# Nanobody variants against a DUF5655 domain-containing protein

The target was a DUF5655 domain-containing protein from Actinomycetota: METGRTPEEFFTGHPFALAVFERVLEISRGAAPVAVRVSTSQVALRVRHGFASVWLPGQYLRHPDAEVVVSIALGRHVDSPRFKEVVHPSSKHWIHHLEVRALADLDDEVAGWLREAAERAG

The starting nanobody, numbered sequentially rather than by an antibody scheme, was: EVQLVESGGGLVQAGGSLRLSCAASGFTSRYEFYGWYRQAPGKQRVVVASIFGDGNTNYPDSVKGRFTISRDNAKNTVYLQMNSLKPEDTAVYYCAKGDYPILDDIHWGQGTQVTVSS

The predicted pose of the binder on its target:
């Protein structure tokens, strides 16, 4: 459900998660004209379609392993130990859940995946 | 593709019990949630139970202690046990799956009618 909230409002009390979102957006906008949609569950990044989101697993889990997750939709299964989980909800989409514990985790490899996802969504 | 098929609705006398089932197909995830929602005539659809990937459950006060959501991962099926039913529990009950964090979608079943007679 889309809300009228800004990303800053969604991440109230979570300044690290907000910084992660801002970095993800910056990287993604280097590759495509990215729009942002805030829902009750996540902050989604979209071109023609959604390709990534930033969200707080503590909204759903009592004992989340990380404060913030970046989820990346790609047309292929990326076999990397960096992803906590890879989910295949449809024949053409693999969703890769990246737990982020430091801004340094958003390195060139992650940036490459984000750019690939953003370009695929345009 | 996620598909949800509800069963188990029907007519029951006040004080009785029903168990709803929701057979889910498609992917599973640690971060997903399932919920049971209900919609009474002329009212908005509201959540009555939710269960998350780690087994955490939530209920509104109106059903707490009477309703129990559970999940059988081997059968990919979610259940709603409803005890001590009251006429105000009469509604269409919907199984829902949140594909959180996947692209802000909630998937809905077609609904099953529960009618509680006084």
């Amino acid at each position: 459900m889309e809300t009228g909230r800004t990303p800053e409002e969604f991440f109230t009390g979570h300044p690290f998660a907000l910084a992660v979102f801002e970095r993800v957006l910056e990287i993604s906008r280097g590759a495509a004209p990215v729009a942002v949609r805030v829902s009750t569950s996540q902050v989604a990044l979209r071109v023609r379609h959604g390709f990534a989101s930033v969200w707080l697993p503590g909204q759903y889990l009592r004992h989340p392993d990380a404060e913030v997750v970046v989820s990346i939709a790609l047309g292929r299964h990326v076999d990397s130990p960096r992803f906590k989980e890879v989910v295949h909800p449809s024949s053409k989409h693999w969703i890769h859940h990246l737990e982020v514990r430091a801004l340094a985790d958003l390195d060139d490899e992650v940036a490459g995946w984000l750019r690939e996802a953003a370009e695929r969504a345009g | 593709e996620v598909q949800l098929v509800e069963s188990g609705g029907g007519l029951v006398q006040a004080g009785g019990s029903l168990r709803l089932s929701c057979a889910a197909s498609g992917f599973t995830s640690r971060y997903e949630f399932y919920g049971w929602y209900r919609q009474a005539p002329g009212k908005q659809r509201v959540v009555v139970a939710s269960i998350f990937g780690d087994g955490n459950t939530n209920y509104p006060d109106s059903v707490k202690g009477r309703f129990t959501i559970s999940r059988d991962n081997a059968k990919n099926t979610v259940y709603l046990q409803m005890n001590s039913l009251k006429p105000e529990d009469t509604a269409v009950y919907y199984c829902a799956k949140g594909d959180y964090p996947i692209l802000d979608d909630i998937h809905w079943g077609q609904g099953t009618q529960v009618t509680v007679s006084s």

All structures and effects on binding here were computed predictions, and none was measured.

Trial 1. N56S seemed to diminish predicted affinity relative to the starting design, our first incumbent. In the binder's CDR2, N56 had lain against target R62 and hydrogen-bonded to it. Serine may have been too short to do the same, although the variant gave no reliable pose in which to check.

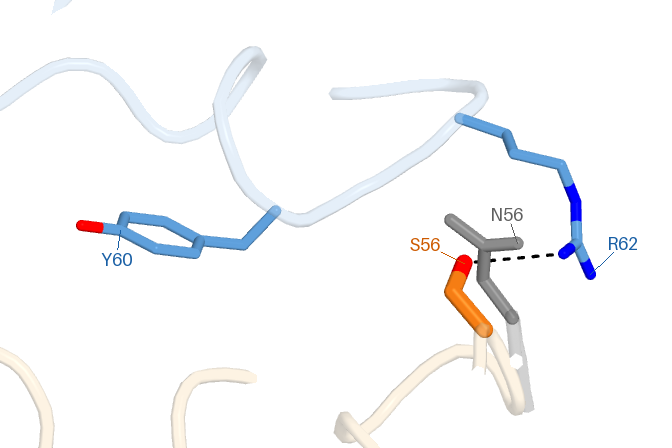
N56S beside target Y60 and R62, with the old side chain gray, the new one orange and the target's residues blue. These views use one predicted model apiece and draw its polar contacts as dashes; the description keeps to bonds found in a majority of the models.

Trial 2. When R30S was introduced in CDR1, the modelled complex was about as tight as before. Serine gave up arginine's packing against target K84, but kept the backbone hydrogen bond to target E85 and added another to that residue. Elsewhere, binder Y31 picked up K84, while binder D104 lost its bonds to target S39 and S41. Gains and losses may have cancelled, and the incumbent stayed.

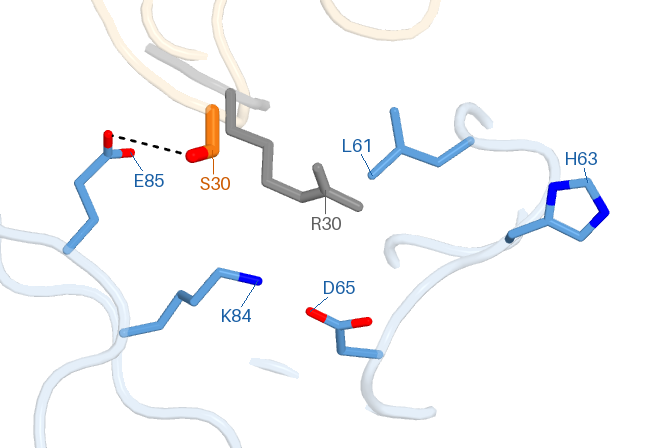
R30S with target D65, K84 and E85.

Trial 3. What Y31L produced was weaker predicted binding. This CDR1 tyrosine had rested against target W55, L61 and H97 and formed a hydrogen bond with target E99. The variant could not be placed with confidence, but leucine plausibly lacked the broad, flat face that suits such aromatic neighbours.

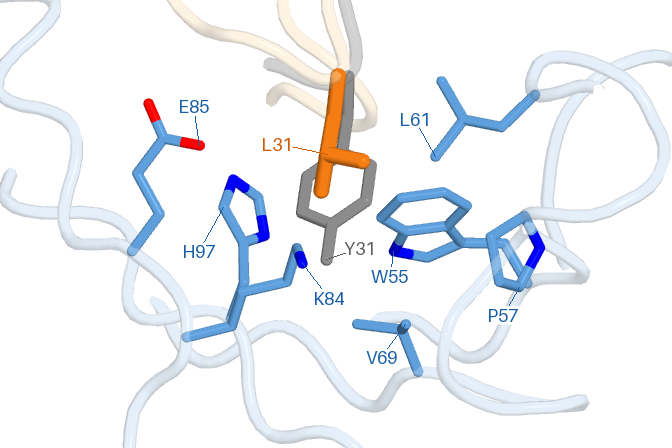
Y31L among target W55, L61 and H97.

Trial 4. The R30K variant was predicted to be just as able to bind, and was not kept. Lysine preserved the positive charge, the packing against target K84 and the backbone bond to target E85, which it also leaned on. That bond needs no particular side chain, which may explain why both serine and lysine were tolerated.

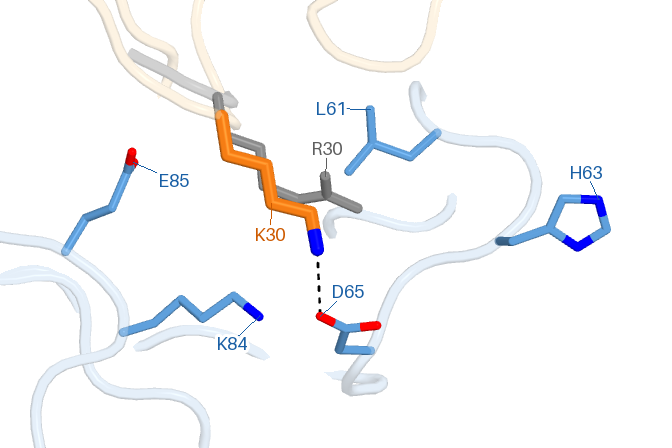
R30K near target D65, K84 and E85.

Trial 5. Y31R appeared to lower the computed affinity. Arginine might in principle have paired with target E99, but no dependable pose emerged. Neither an aliphatic nor a charged residue had now replaced tyrosine successfully, suggesting that the target's W55, L61 and H97 preferred a ring.

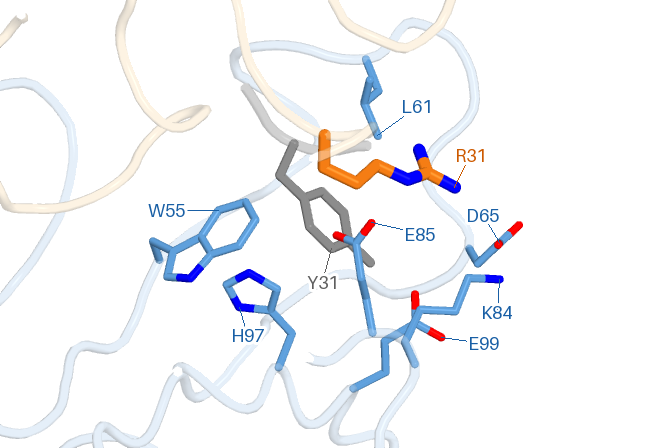
Y31R, laid onto the earlier design's pose, with target W55, L61, H97 and E99.

Trial 6. With T28R in CDR1, the predicted strength of the complex was essentially no different. Threonine had only grazed target E85 and V87, and arginine did likewise, forming no salt bridge with the glutamate. Binder N56 lost its hydrogen bond to target R62 at no evident cost, and the incumbent stood.

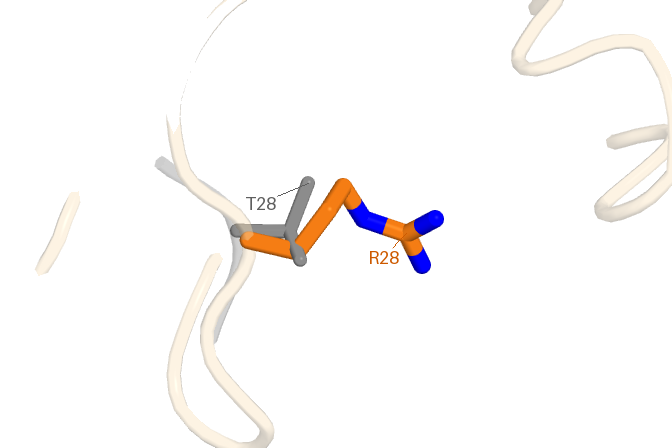
T28R, with no target residue close enough to be drawn.

Trial 7. The CDR2 pair F52M/D54W produced weaker modelled binding. Binder F52 had packed against target Y60, while binder D54 had contacted target L61 and hydrogen-bonded to the backbone of target R62. Both mutations thus altered the hold on one target loop, but without a trustworthy pose or separate variants, neither could be singled out.

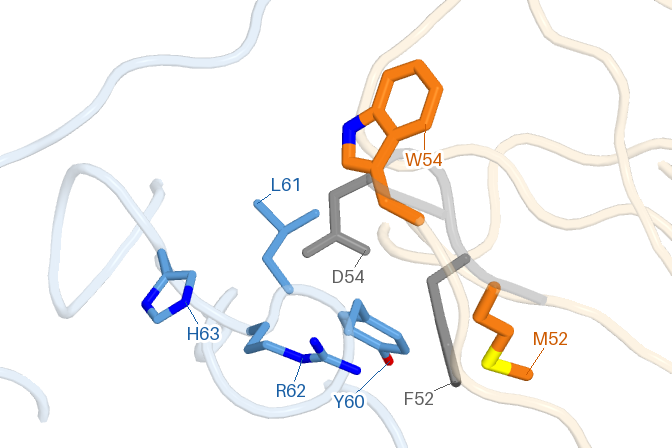
F52M/D54W beside target Y60, L61, R62 and H63.

Trial 8. D54F alone was predicted to leave the nanobody less able to bind. Its placement was uncertain, so the explanation remained an inference: phenylalanine cannot accept aspartate's hydrogen bond from the backbone of target R62, and its bulk may have fitted that loop poorly.

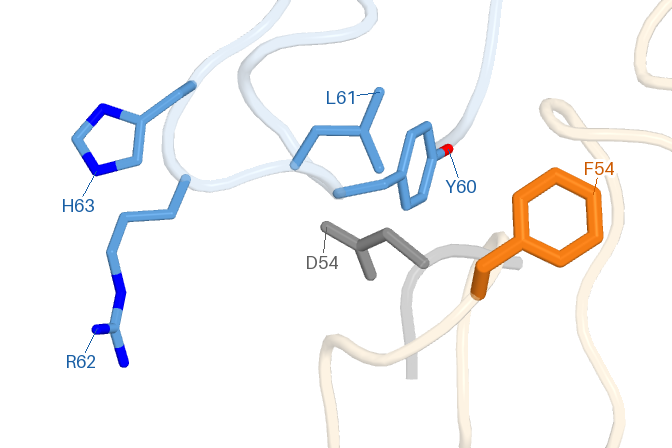
D54F beside target Y60, L61, R62 and H63.

Trial 9. D99L/P101G, in CDR3, seemed to enhance predicted affinity, and this variant became the incumbent. Binder D99 had made no lasting contact, whereas leucine reached the hydrophobic target strand residues V87 and I95. Glycine gave up proline's packing against target W55 and only brushed the surface. Binder N56 gained a bond to the backbone of target Y60, and binder D104 lost those to target S39 and S41. New hydrophobic burial and a freer loop could both have helped, but the trial did not separate them.

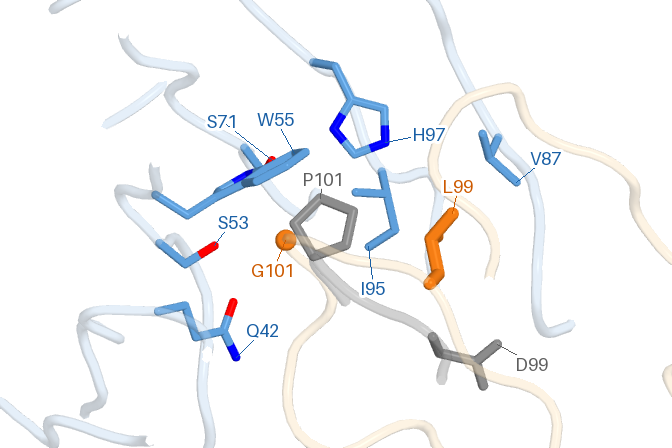
D99L/P101G with target S53, W55, V87 and I95.

Trial 10. When Y100L was added, the modelled complex was tighter, and the mutation was carried forward. Tyrosine had contacted target S41, W55 and Y60. Leucine kept the two aromatic partners and let go of the serine, while binder Y31 gained packing against target V69. A smaller, wholly nonpolar side chain may have let CDR3 settle more comfortably.

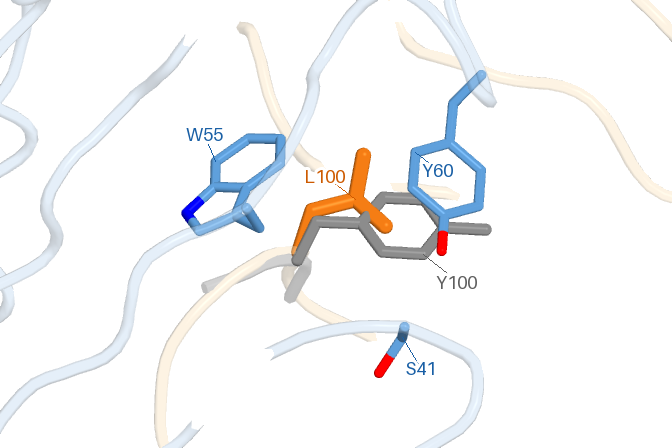
Y100L with target S41, W55 and Y60.

Trial 11. What D104K produced was essentially unaltered predicted binding, and it was not adopted. At the start, this CDR3 aspartate had hydrogen-bonded to target M1, S39 and S41, but in the incumbent it had no stable partner. Lysine found none either, which probably explained why reversing the charge mattered so little.

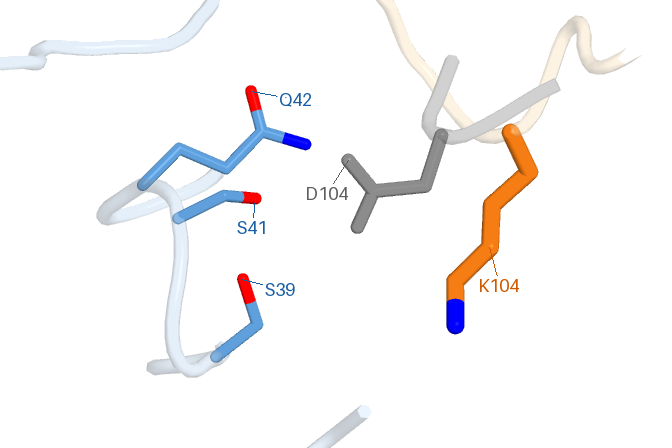
D104K near target S39, S41 and Q42.

Trial 12. The D54W/L103T variant was computed to be less able to bind than the incumbent. Tryptophan still lay against target L61 but lost aspartate's hydrogen bonds to the backbone of target R62 and H63. Binder R30 also lost a salt bridge to target D65, and binder Y31 its bond to target E99. Position 103 in CDR3 made only glancing contact either way. This pointed toward D54W, in line with D54F, without clearing L103T.

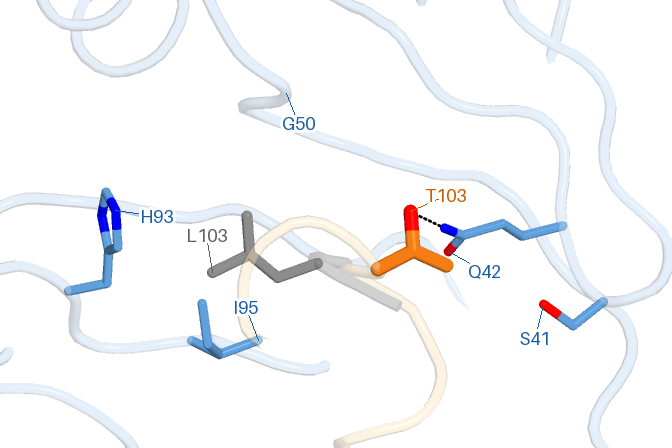
L103T near target Q42 and G50.

Trial 13. N56Y seemed to reduce affinity in the model. Tyrosine retained the packing against target R62, but not asparagine's hydrogen bonds to R62 and the backbone of target Y60. Taken with N56S, this suggested that the site favored an amide of asparagine's reach over either a smaller or a larger hydroxyl-bearing residue.

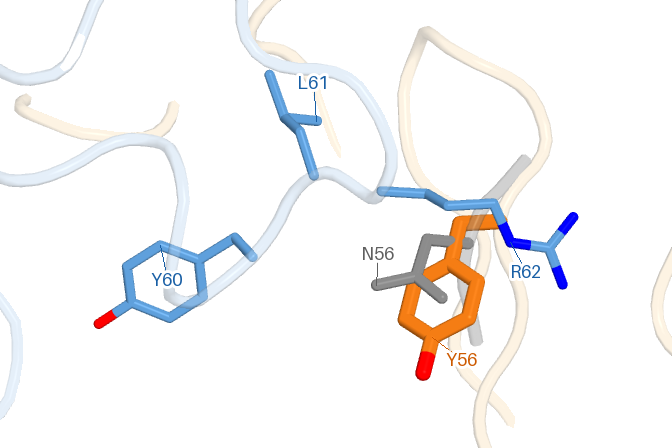
N56Y beside target Y60, L61 and R62.

Trial 14. When G53I was introduced in CDR2, the predicted complex was weaker. Isoleucine, like glycine, merely skimmed target L61. Binder D54 gained a backbone bond to target R62 and binder Y31 lost touch with target V69, so the contacts gave no clear explanation. The loop may have needed a backbone shape that glycine adopts more easily.

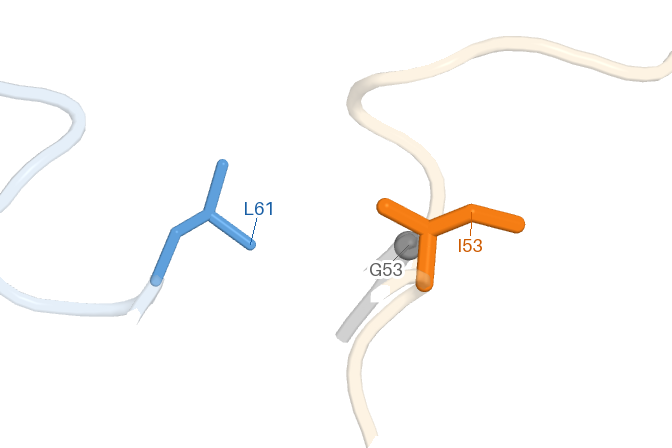
G53I next to target L61.

Trial 15. R30E/Y31F yielded much the same predicted binding, so the incumbent remained. Arginine had formed a salt bridge with target D65 while sitting near the like charge of target K84. Glutamate reversed that arrangement and kept the backbone bond to target E85. Phenylalanine lost the hydrogen bond to target E99 but still met target W55, L61 and H97. The ring therefore looked more important than the hydroxyl, although the mutations could have offset each other.

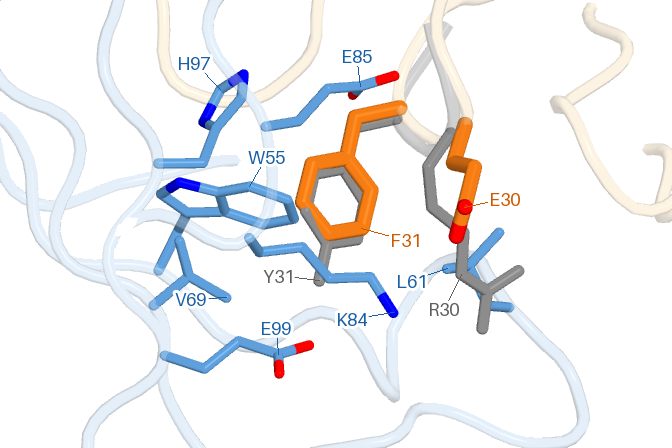
R30E/Y31F with target W55, L61, K84, E85, H97 and E99.

Trial 16. I102G was predicted to leave the binder far better able to bind, and gave a new incumbent. Isoleucine had packed against target I95 and made a backbone hydrogen bond to target Q42, whereas glycine scarcely reached either. The gains came from its neighbours: binder L99 added target P89 and H97, and binder L103 settled onto target A52. Removing a branched side chain probably allowed CDR3 to seat those leucines better.

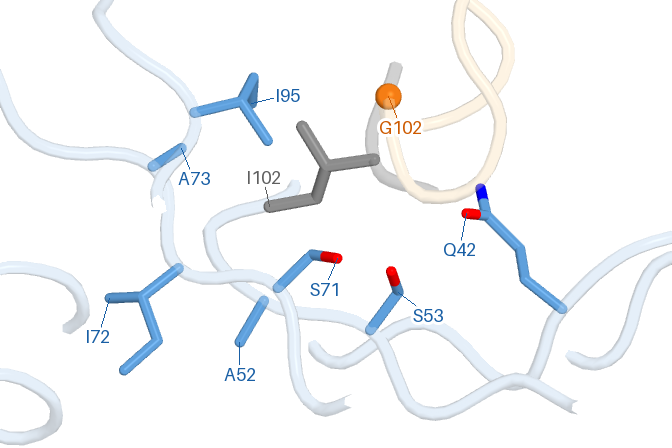
I102G with target Q42, A52 and I95.

Trial 17. G101R appeared to diminish predicted affinity sharply, and was rejected. Glycine's backbone hydrogen bond to target S53 gave way to arginine packing against target W55, S71 and I95. Binder G102 and L103 gained contacts too, but binder L99 lost target H97, and binder H107 lost its bond to the backbone of target P89. The long, charged side chain may have pushed the loop out of position at a cost that the added contacts could not repay.

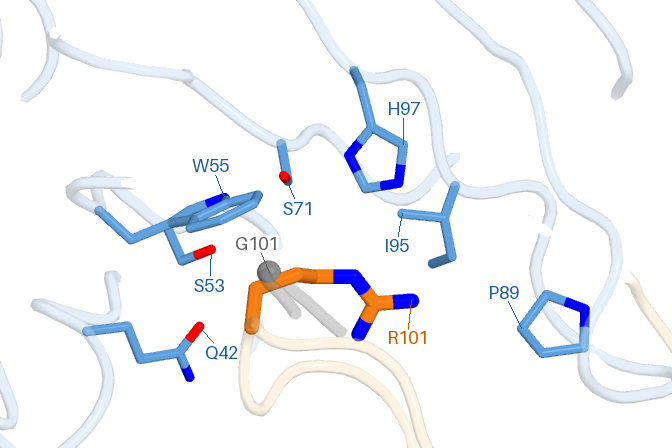
G101R among target S53, W55, S71 and I95.

The best design overall came from trial 16. It carried D99L/Y100L/P101G/I102G, had a confidently modelled interface, and was predicted to bind far better than the start.

Its sequence was: EVQLVESGGGLVQAGGSLRLSCAASGFTSRYEFYGWYRQAPGKQRVVVASIFGDGNTNYPDSVKGRFTISRDNAKNTVYLQMNSLKPEDTAVYYCAKGLLGGLDDIHWGQGTQVTVSS

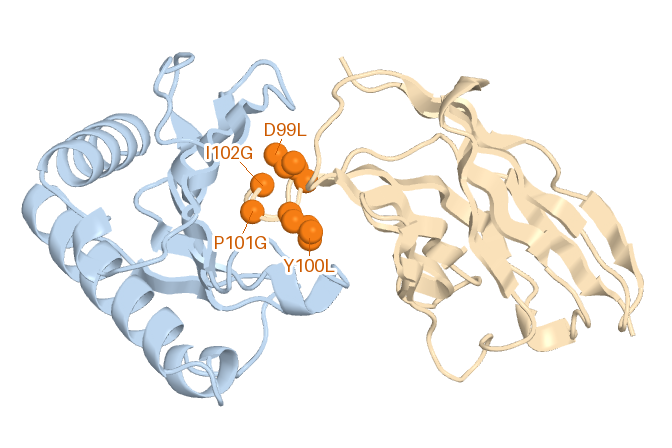
The whole final complex, with the target pale blue, the binder pale orange and the side chains that differ from the start as orange spheres.

So what did this target want from a binder? In CDR3, the predictions favored leucines around a pair of glycines. Binder L99 covered target V87, P89, I95 and H97, binder L100 met target W55 and Y60, and binder L103 lay along target G50, F51 and A52. Between them, G101 bonded through its backbone to target S53, and G102 apparently gave the loop room.

In CDR1, they favored an aromatic ring at position 31 against target W55, L61 and H97. In CDR2, they favored G53 and the compact hydrogen-bonding residues D54 and N56, facing the target's Y60 to R62 stretch. Binder F27, S29, F52 and H107 also made contacts, though none was varied alone.

Binder positions 28, 30 and 104 tolerated changes of charge without predicted benefit. The things to avoid, by these predictions, were losing the ring at 31, putting aromatics at 54 or 56, shortening 56, and placing bulky side chains at 53, 101 or 102.